Student: The starting design is a nanobody against the ParE toxin of a bacterial parDE toxin-antitoxin system.

The target sequence: MLLLRKDAEADIRSAFKWYEHQKKGLGRVFIAEIDRVITSVEEQPELYAEVFGSVRRALSRRFPYAVYFVRRDLHVIILGVLHQRRHPAVWQKRF

The starting nanobody: EVQLVESGGGLVRAGGSLRLSCAASLRPSEFLLYTMGWFRQDPGKEREFVAAIELVRGSASYPDSVKGRFTISKDNARNAVYLQMNNLKPEDTAVYYCAVLGLYTTSKESAEYWGQGTQVTVSS

In silico complex, binder last:
């Protein structure tokens, strides 16, 4: 079961707005790619290495963004969707 | 910011059909990120999940109680979602509420906006 934290939801909304401002329709391409990554994370979370404690990271191939998540019980919890060049402290403090 | 207007409720005999509509009159540019859905409520009970559709992917979700009888659809150009309710039963009687939910969720606790509700009554 997939859960999306409010911080992660805000990350996605902010990135969508940024890309849409750069070019009409680019936000939609971004969310389609993020959705593809999240689907892979939900289906096969073990494919992604832990990068900080139990937090795992899945990289987007088409955008410079990473999906950060944990597995807890029967859930995959998305903790953040951040630009890959963001300082680690930004997302580590969420955990 | 987002205003939701439901319509299409009414009285119908068991076995009949109704089509509910929900239109969003205002939306931010990121509206496509949301899930929209329908909940229903009997007096004195909590709202019960009925159907949801993700506006980007078009993926629909239903509980077992309505699966195969109810169909949710979207019209992104009109900022609207629809609930086609077929083979209605007396236990489907309730006030039906449209909601705008967060991403990847059917939880009523994630709802950011609710409509006013429309009554559906199914007589036996």
């Amino acid at each position: 079961m997939l859960l999306l934290r409010k911080d992660a939801e805000a990350d996605i909304r902010s990135a969508f707005k940024w890309y849409e401002h750069q070019k009409k329709g680019l936000g939609r391409v971004f969310i389609a790619e993020i959705d593809r990554v999240i689907t892979s994370v939900e289906e096969q979370p073990e494919l992604y290495a832990e990068v900080f404690g139990s937090v795992r990271r899945a990289l987007s191939r088409r955008f410079p963004y990473a999906v950060y998540f944990v597995r807890r019980d029967l859930h995959v919890i998305i903790l953040g969707v951040l630009h890959q060049r963001r300082h680690p402290a930004v997302w580590q403090k969420r955990f | 910011e987002v205003q939701l207007v439901e319509s299409g409720g009414g009285l119908v005999r068991a076995g009949g059909s109704l089509r509910l509509s929900c239109a969003a009159s205002l939306r931010p540019s990121e509206f496509l990120l949301y899930t929209m859905g329908w909940f229903r409520q009997d007096p004195g009970k909590e709202r019960e999940f009925v159907a949801a559709i993700e506006l980007v992917r078009g993926s629909a979700s239903y509980p077992d109680s309505v699966k195969g009888r109810f169909t949710i659809s979207k019209d992104n150009a009109r900022n609207a979602v629809y609930l086609q309710m077929n083979n209605l039963k007396p236990e489907d009687t309730a006030v039906y509420y449209c909601a705008v939910l967060g991403l990847y969720t059917t939880s009523k606790e994630s709802a950011e906006y609710w409509g006013q509700g429309t009554q559906v009554t199914v007589s036996s």

How does it sit, numbering sequentially along each chain?

Tutor: Its binding loops cover a mostly helical surface. In CDR1, Leu33 and Tyr34 meet the target's Arg13, and Glu30 pairs with its Lys17. In CDR2, Arg57 forms a salt bridge with the target's Asp35. In CDR3, Leu103 and Tyr104 reach the target's strand residues Leu4 and Leu2, respectively. All structures and binding effects here are computed, not measured. Each mutant carries substitutions in the nanobody and is compared with the incumbent, the best design so far.

Student: Leu33 rests against the target's Arg13, Phe16 and Ile31, and Tyr34 hydrogen-bonds to Arg13. What verdict would you give leucine 33 to methionine with tyrosine 34 to arginine?

Tutor: Unfavourable; predicted binding goes down, and no reliable pose emerges. Arginine may be repelled by the target's Arg13, but the methionine could share the blame.

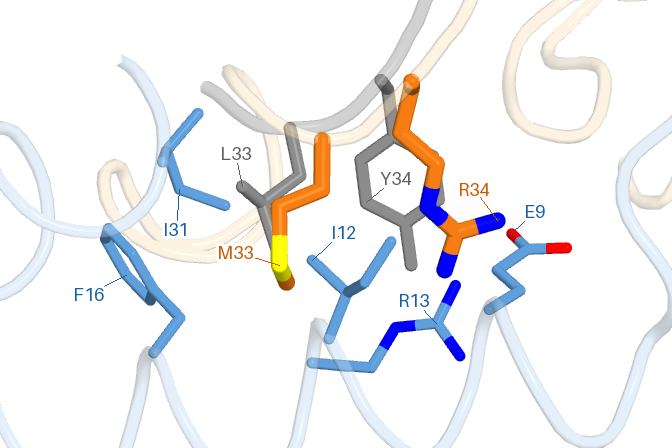
Leucine 33 to methionine and tyrosine 34 to arginine near the target's Arg13, Phe16 and Ile31, with old side chains gray, new ones orange and target residues blue. In every panel, a dashed line is a polar contact in that particular model; the text follows the consensus of the predictions, so the two can differ.

Student: Leu103 lies against the target's Leu4, Glu9 and Ile12. Does leucine 103 to valine, with leucine 33 to glutamine, bind more tightly than the incumbent?

Tutor: No, less tightly in the prediction, and its placement is uncertain. Glutamine is polar and valine shorter, so either could weaken a greasy contact.

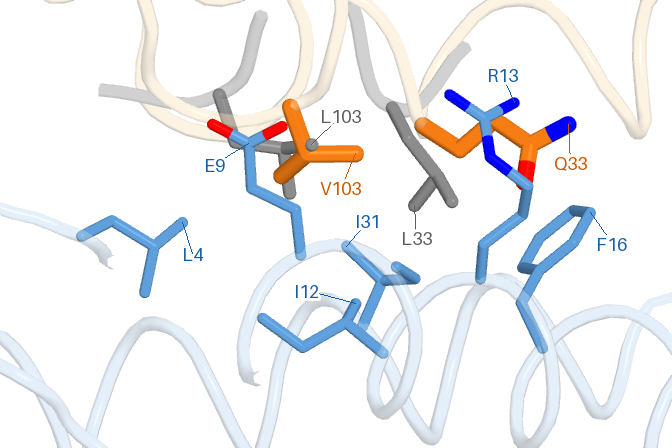
Leucine 33 to glutamine and leucine 103 to valine, with the target's Leu4, Ile12, Phe16 and Ile31.

Student: Tyr34 leans on the target's Arg13, while Ser107 in CDR3 has no lasting partner. How does tyrosine 34 to threonine with serine 107 to aspartate change affinity?

Tutor: It is predicted to raise it greatly, and this becomes the incumbent. Neither new residue holds steady contact with the target. The binder's Ser29 now meets the target's Phe16, Leu33's backbone hydrogen-bonds to Arg13, and Glu30 loses Lys17. The loops may settle differently, but neither substitution can be credited alone.

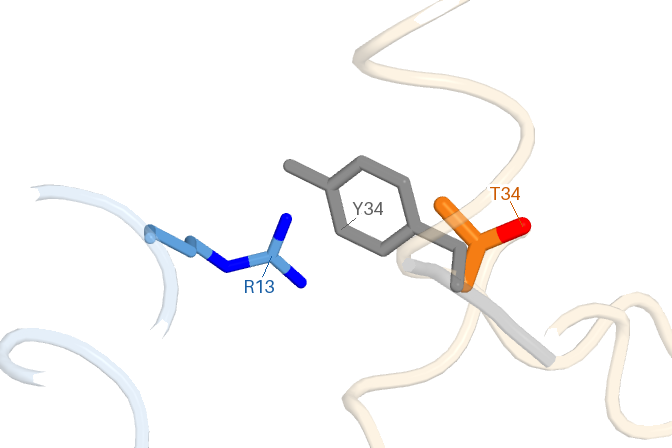
Tyrosine 34 to threonine beside the target's Arg13.

Student: In CDR1, Leu32 now touches the target's Phe16 and Arg28, next to Leu33's patch. Is leucine 32 to phenylalanine with leucine 33 to glycine an upgrade?

Tutor: No, a large predicted downgrade, with no dependable pose. Glycine removes the side chain covering the target's Phe16 and Ile31 and may loosen the loop; phenylalanine could also crowd its neighbours.

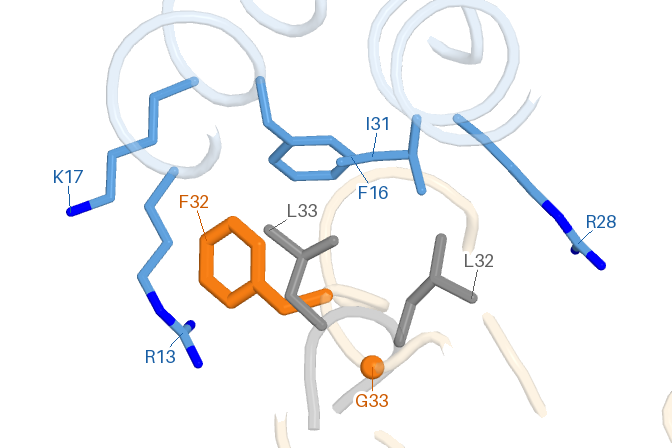
Leucine 32 to phenylalanine and leucine 33 to glycine, with the target's Arg13, Phe16, Arg28 and Ile31.

Student: Glu54 in CDR2 has no steady target contact in the incumbent. With glutamate 54 to isoleucine, would binding suffer?

Tutor: No, modelled binding improves, and this mutant takes over. Ile54 makes no steady contact either, and the binder's Val56 loses touch with the target's Asp35. Glu54 lay near Asp35 in the starting design, so removing its charge may ease some lingering repulsion.

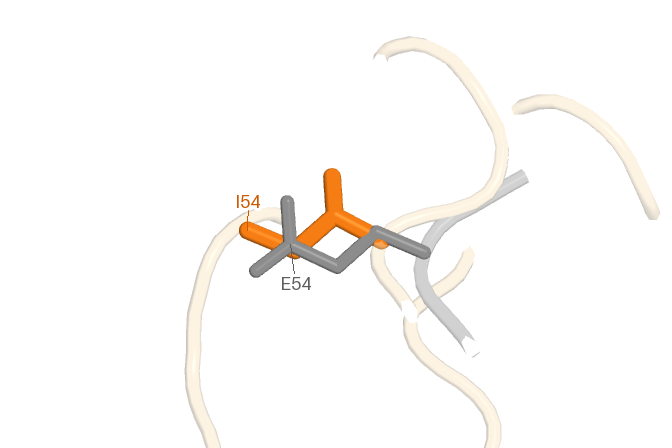
Glutamate 54 to isoleucine, with no target residue close enough to draw.

Student: Arg57 forms salt bridges with the target's Asp35 and Glu42 and hydrogen-bonds to Thr39. Tyr104 touches its Leu2, Leu4 and Ile38 and hydrogen-bonds to Asp35. Your verdict on arginine 57 to histidine with tyrosine 104 to lysine?

Tutor: Strongly unfavourable; computed binding drops, and the complex is poorly defined. Histidine is short and mostly uncharged, probably a weak partner for those acids, while lysine brings charge to a hydrophobic patch.

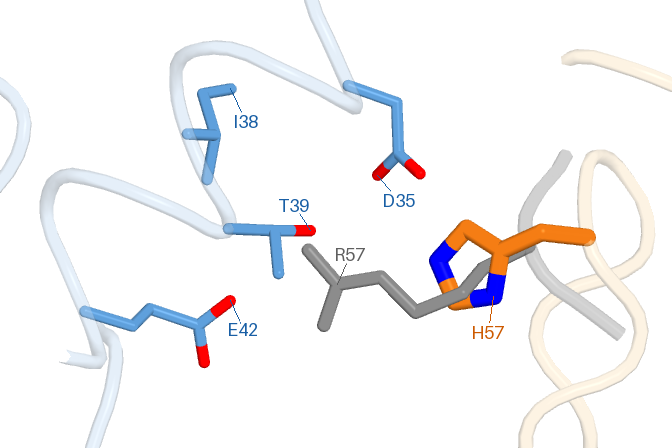
Arginine 57 to histidine, laid onto the earlier design's pose, with the target's Asp35, Thr39 and Glu42.

Student: Val56 in CDR2 touches the target's Ile31. Does valine 56 to leucine bind more tightly?

Tutor: No, about as tightly in the model, so the incumbent stays. Leucine keeps Ile31 and reaches Asp35, while the binder's Leu32 loses the target's Phe16. The gain and loss may cancel.

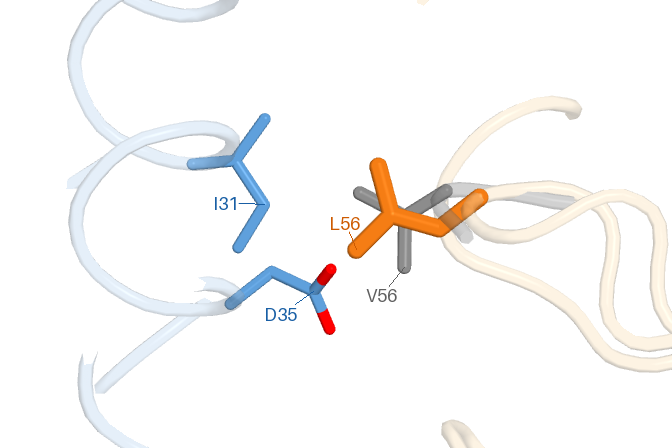
Valine 56 to leucine beside the target's Ile31 and Asp35.

Student: Arg57 and Tyr104 both bond to the target's Asp35. How does arginine 57 to glutamate with tyrosine 104 to histidine change affinity?

Tutor: Predicted affinity falls sharply, and no trustworthy pose appears. Glutamate would face the target's Asp35 and Glu42 with like charge, and histidine offers less hydrophobic surface than tyrosine. Either could be responsible.

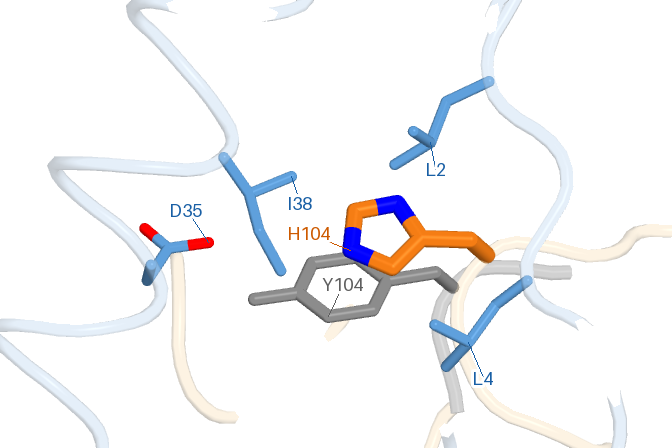
Tyrosine 104 to histidine, laid onto the earlier design's pose, with the target's Leu2, Leu4, Asp35 and Ile38.

Student: Leu32 sits against the target's Phe16 and Arg28, and Tyr104 spans Leu2 to Asp35. Is leucine 32 to isoleucine with tyrosine 104 to isoleucine an upgrade?

Tutor: No, a steep downgrade in the prediction, with the pose unresolved. Isoleucine at 104 stays greasy but lacks the ring and the hydroxyl for Asp35. That may matter, though the change at 32 could contribute.

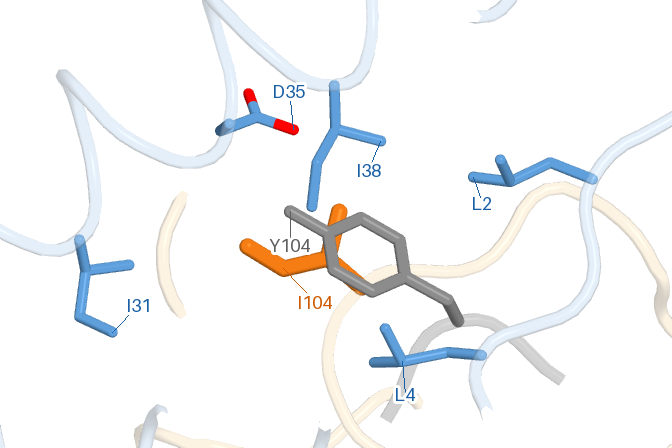
Tyrosine 104 to isoleucine, with the target's Leu2, Leu4, Asp35 and Ile38.

Student: Gly102 in CDR3 only grazes the target's Glu9. With glycine 102 to aspartate, would binding suffer?

Tutor: Yes, it is expected to suffer. Aspartate gains a salt bridge to the target's Lys6 but presses against the like-charged Glu9. The binder's Leu103 also loses Ile12 and Glu9, including a backbone hydrogen bond. Those costs seem to outweigh the new bridge.

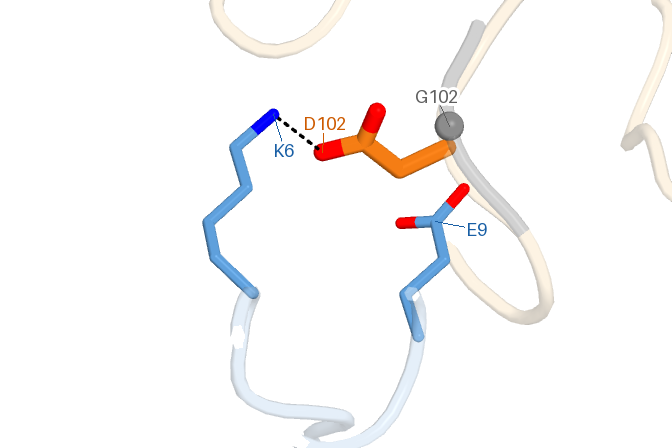
Glycine 102 to aspartate near the target's Lys6 and Glu9.

Student: In CDR1, Ser29 touches the target's Phe16, and Thr34 has no steady partner. What about serine 29 to alanine with threonine 34 to tyrosine?

Tutor: Favourable; predicted binding goes up, giving a new incumbent. Ala29 keeps Phe16, and its methyl may suit that ring better than a hydroxyl does. Tyr34 regains its hydrogen bond to the target's Arg13, which also pairs with the binder's Glu112. The credit can't be divided, but the earlier gain evidently need not have come from removing tyrosine.

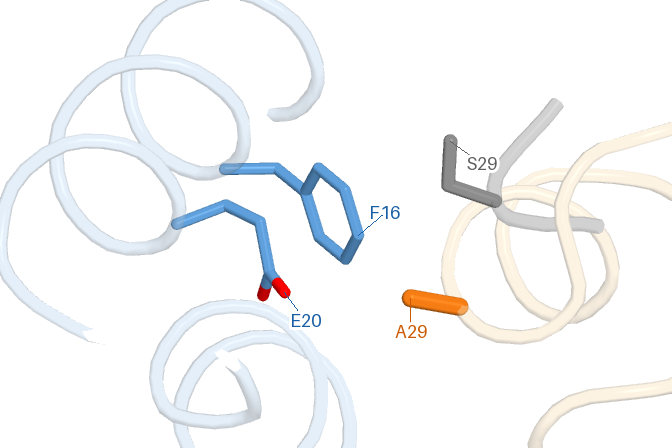
Serine 29 to alanine near the target's Phe16 and Glu20.

Student: Tyr34 bonds to the target's Arg13, and Arg57 to its Asp35, Thr39 and Glu42. Does tyrosine 34 to phenylalanine with arginine 57 to tyrosine bind more tightly?

Tutor: No, far less tightly by prediction, and the model cannot place it with confidence. Position 34 has managed without that hydrogen bond before, so I suspect the lost charge at 57, though this pair can't prove it.

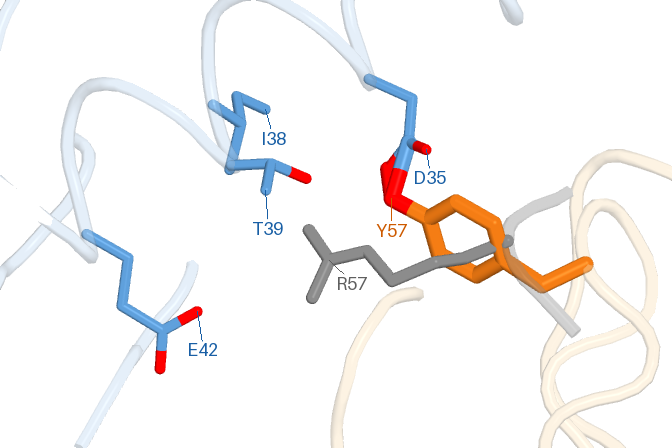
Arginine 57 to tyrosine, with the target's Asp35, Thr39 and Glu42.

Student: Leu32 now touches the target's Arg28 and Ile31. Leu103 touches its Leu4, Glu9 and Ile12, with a backbone hydrogen bond to Glu9. How does leucine 32 to isoleucine with leucine 103 to tryptophan change affinity?

Tutor: It lowers computed affinity greatly. Ile32 merely brushes Ile31. Trp103 reaches as far as Arg13 but loses the backbone bond, and the binder's Leu33, Tyr34 and Val56 lose packing too. The bulky ring may push the loops out of place, although Ile32 may play a part.

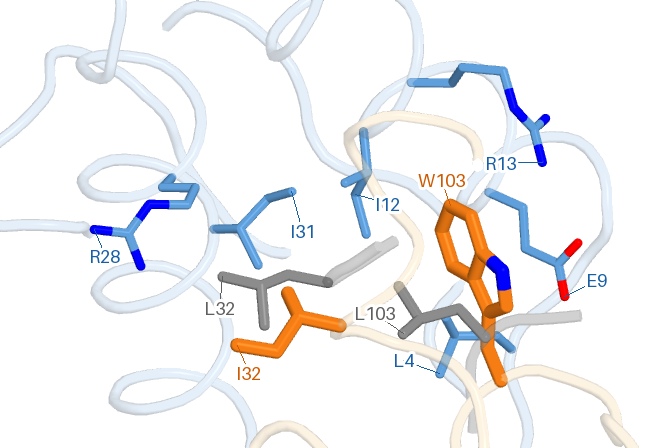
Leucine 103 to tryptophan and leucine 32 to isoleucine, with the target's Leu4, Glu9, Ile12, Arg13 and Ile31.

Student: Given those same Leu103 contacts, is leucine 103 to arginine alone an upgrade?

Tutor: No, a major predicted downgrade. Arginine keeps only the target's Leu4 and forms no salt bridge with Glu9. Despite that nearby acid, the spot seems to want a compact hydrophobic side chain.

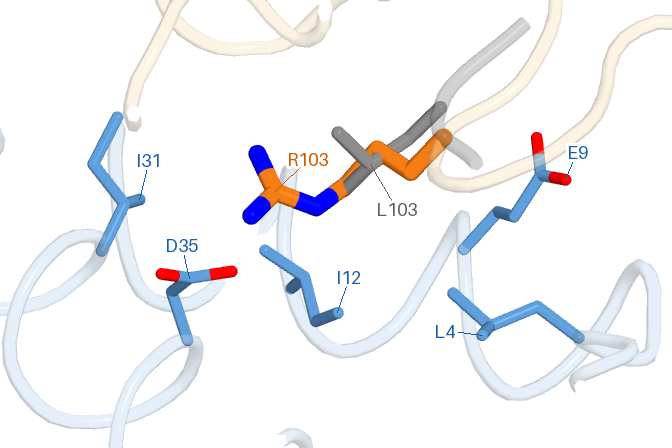
Leucine 103 to arginine, with the target's Leu4, Glu9 and Ile12.

Student: Leu55 in CDR2 makes no consistent contact with the target. With leucine 55 to isoleucine, would binding suffer?

Tutor: No, it improves in the prediction, and this becomes the incumbent. Ile55 also stays off the target, so contacts don't explain the gain.

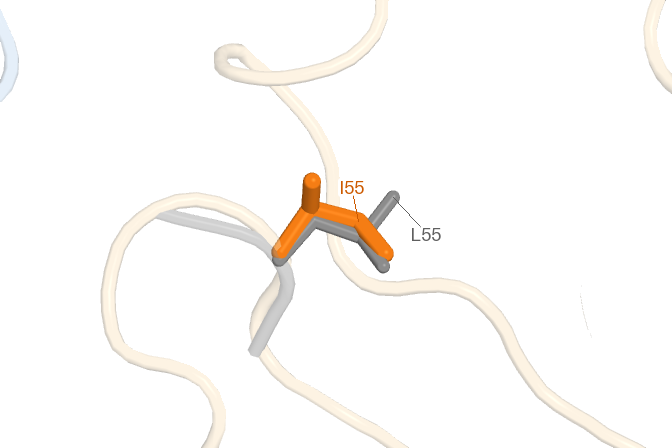
Leucine 55 to isoleucine, with no target residue near enough to show.

Student: Arg57 still bridges the target's Asp35 and Glu42, while Leu103 now touches Leu4 and bonds to Glu9 through its backbone. Your verdict on arginine 57 to lysine with leucine 103 to isoleucine?

Tutor: Very unfavourable; modelled binding goes well down. Lysine keeps Asp35 and Thr39 but misses Glu42. Isoleucine touches Leu4 and Ile12 but loses the backbone bond. Arginine's broad charged tip and leucine's shape may both matter, even against such similar replacements.

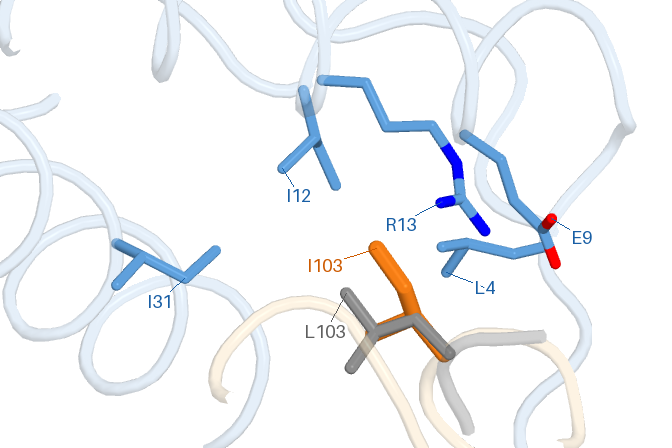
Leucine 103 to isoleucine, with the target's Leu4, Glu9 and Ile12.

Student: Tyr104 covers the target's Leu2, Leu4 and Ile38 and hydrogen-bonds to Asp35. Does tyrosine 104 to valine bind more tightly?

Tutor: No, it is predicted to bind much less tightly. Valine keeps Leu2 and Leu4 but loses Asp35 and Ile38. It is apparently too short to span from strand to helix.

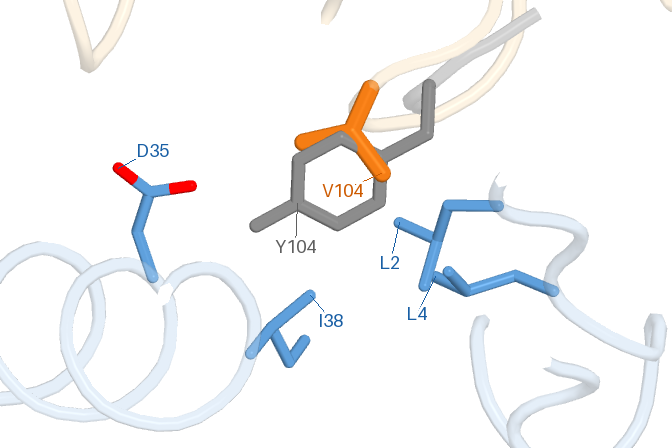
Tyrosine 104 to valine, with the target's Leu2, Leu4, Asp35 and Ile38.

Student: Starting from that same tyrosine, how does tyrosine 104 to aspartate change affinity?

Tutor: Expected affinity drops steeply. The nanobody adopts a different pose, with Asp104 making no steady target contact. A small acid probably suits neither the hydrophobic patch nor the target's Asp35.

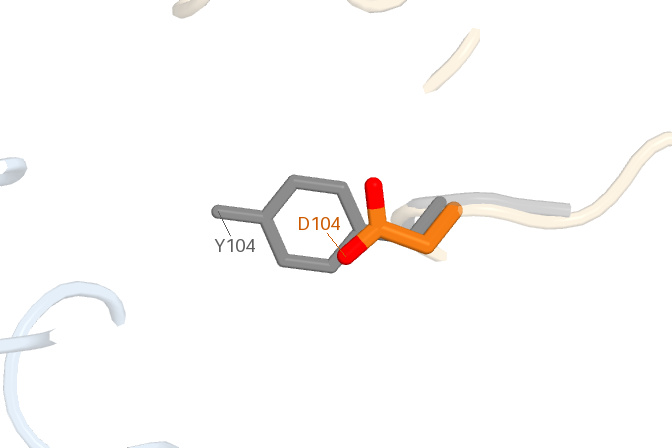
Tyrosine 104 to aspartate, with the old binder laid onto the new pose and no target residue close enough to draw.

Student: Which design comes out best overall?

Tutor: The incumbent, with serine 29 to alanine, glutamate 54 to isoleucine, leucine 55 to isoleucine and serine 107 to aspartate, and tyrosine back at 34. It has a confidently modelled interface and is predicted to bind far better than the start.

Its sequence: EVQLVESGGGLVRAGGSLRLSCAASLRPAEFLLYTMGWFRQDPGKEREFVAAIIIVRGSASYPDSVKGRFTISKDNARNAVYLQMNNLKPEDTAVYYCAVLGLYTTDKESAEYWGQGTQVTVSS

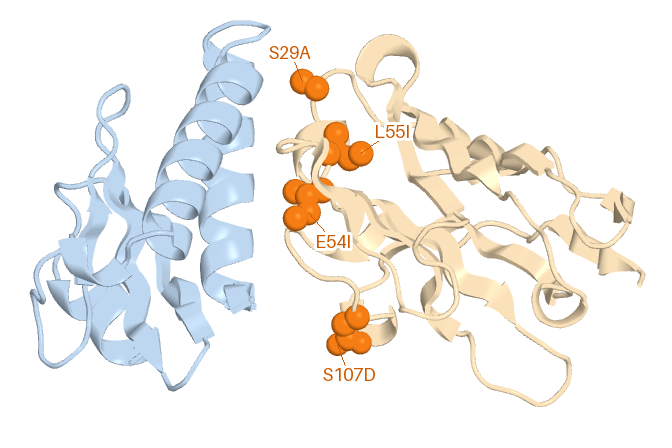
The whole final complex, target pale blue and binder pale orange, with side chains that differ from the start as orange spheres.

Student: So what does this target want from a binder?

Tutor: The predictions favour tyrosine at 104, reaching from the target's Leu2 and Leu4 to Ile38 and Asp35, and leucine at 103, against Leu4 with its backbone bonded to Glu9. They also favour arginine at 57, facing Asp35, Thr39 and Glu42, and leucines at 32 and 33 over the patch around Phe16 and Ile31, though those three were only changed in pairs. Ala29 and Tyr34 work together beside the target's Phe16 and Arg13, and 56 accepts valine or leucine. Isoleucines at 54 and 55 help without steady contact, and the gains largely come from around the main anchors. The predictions argue against an acid at 102 or 104, arginine at 103, and shortening the side chain at 104.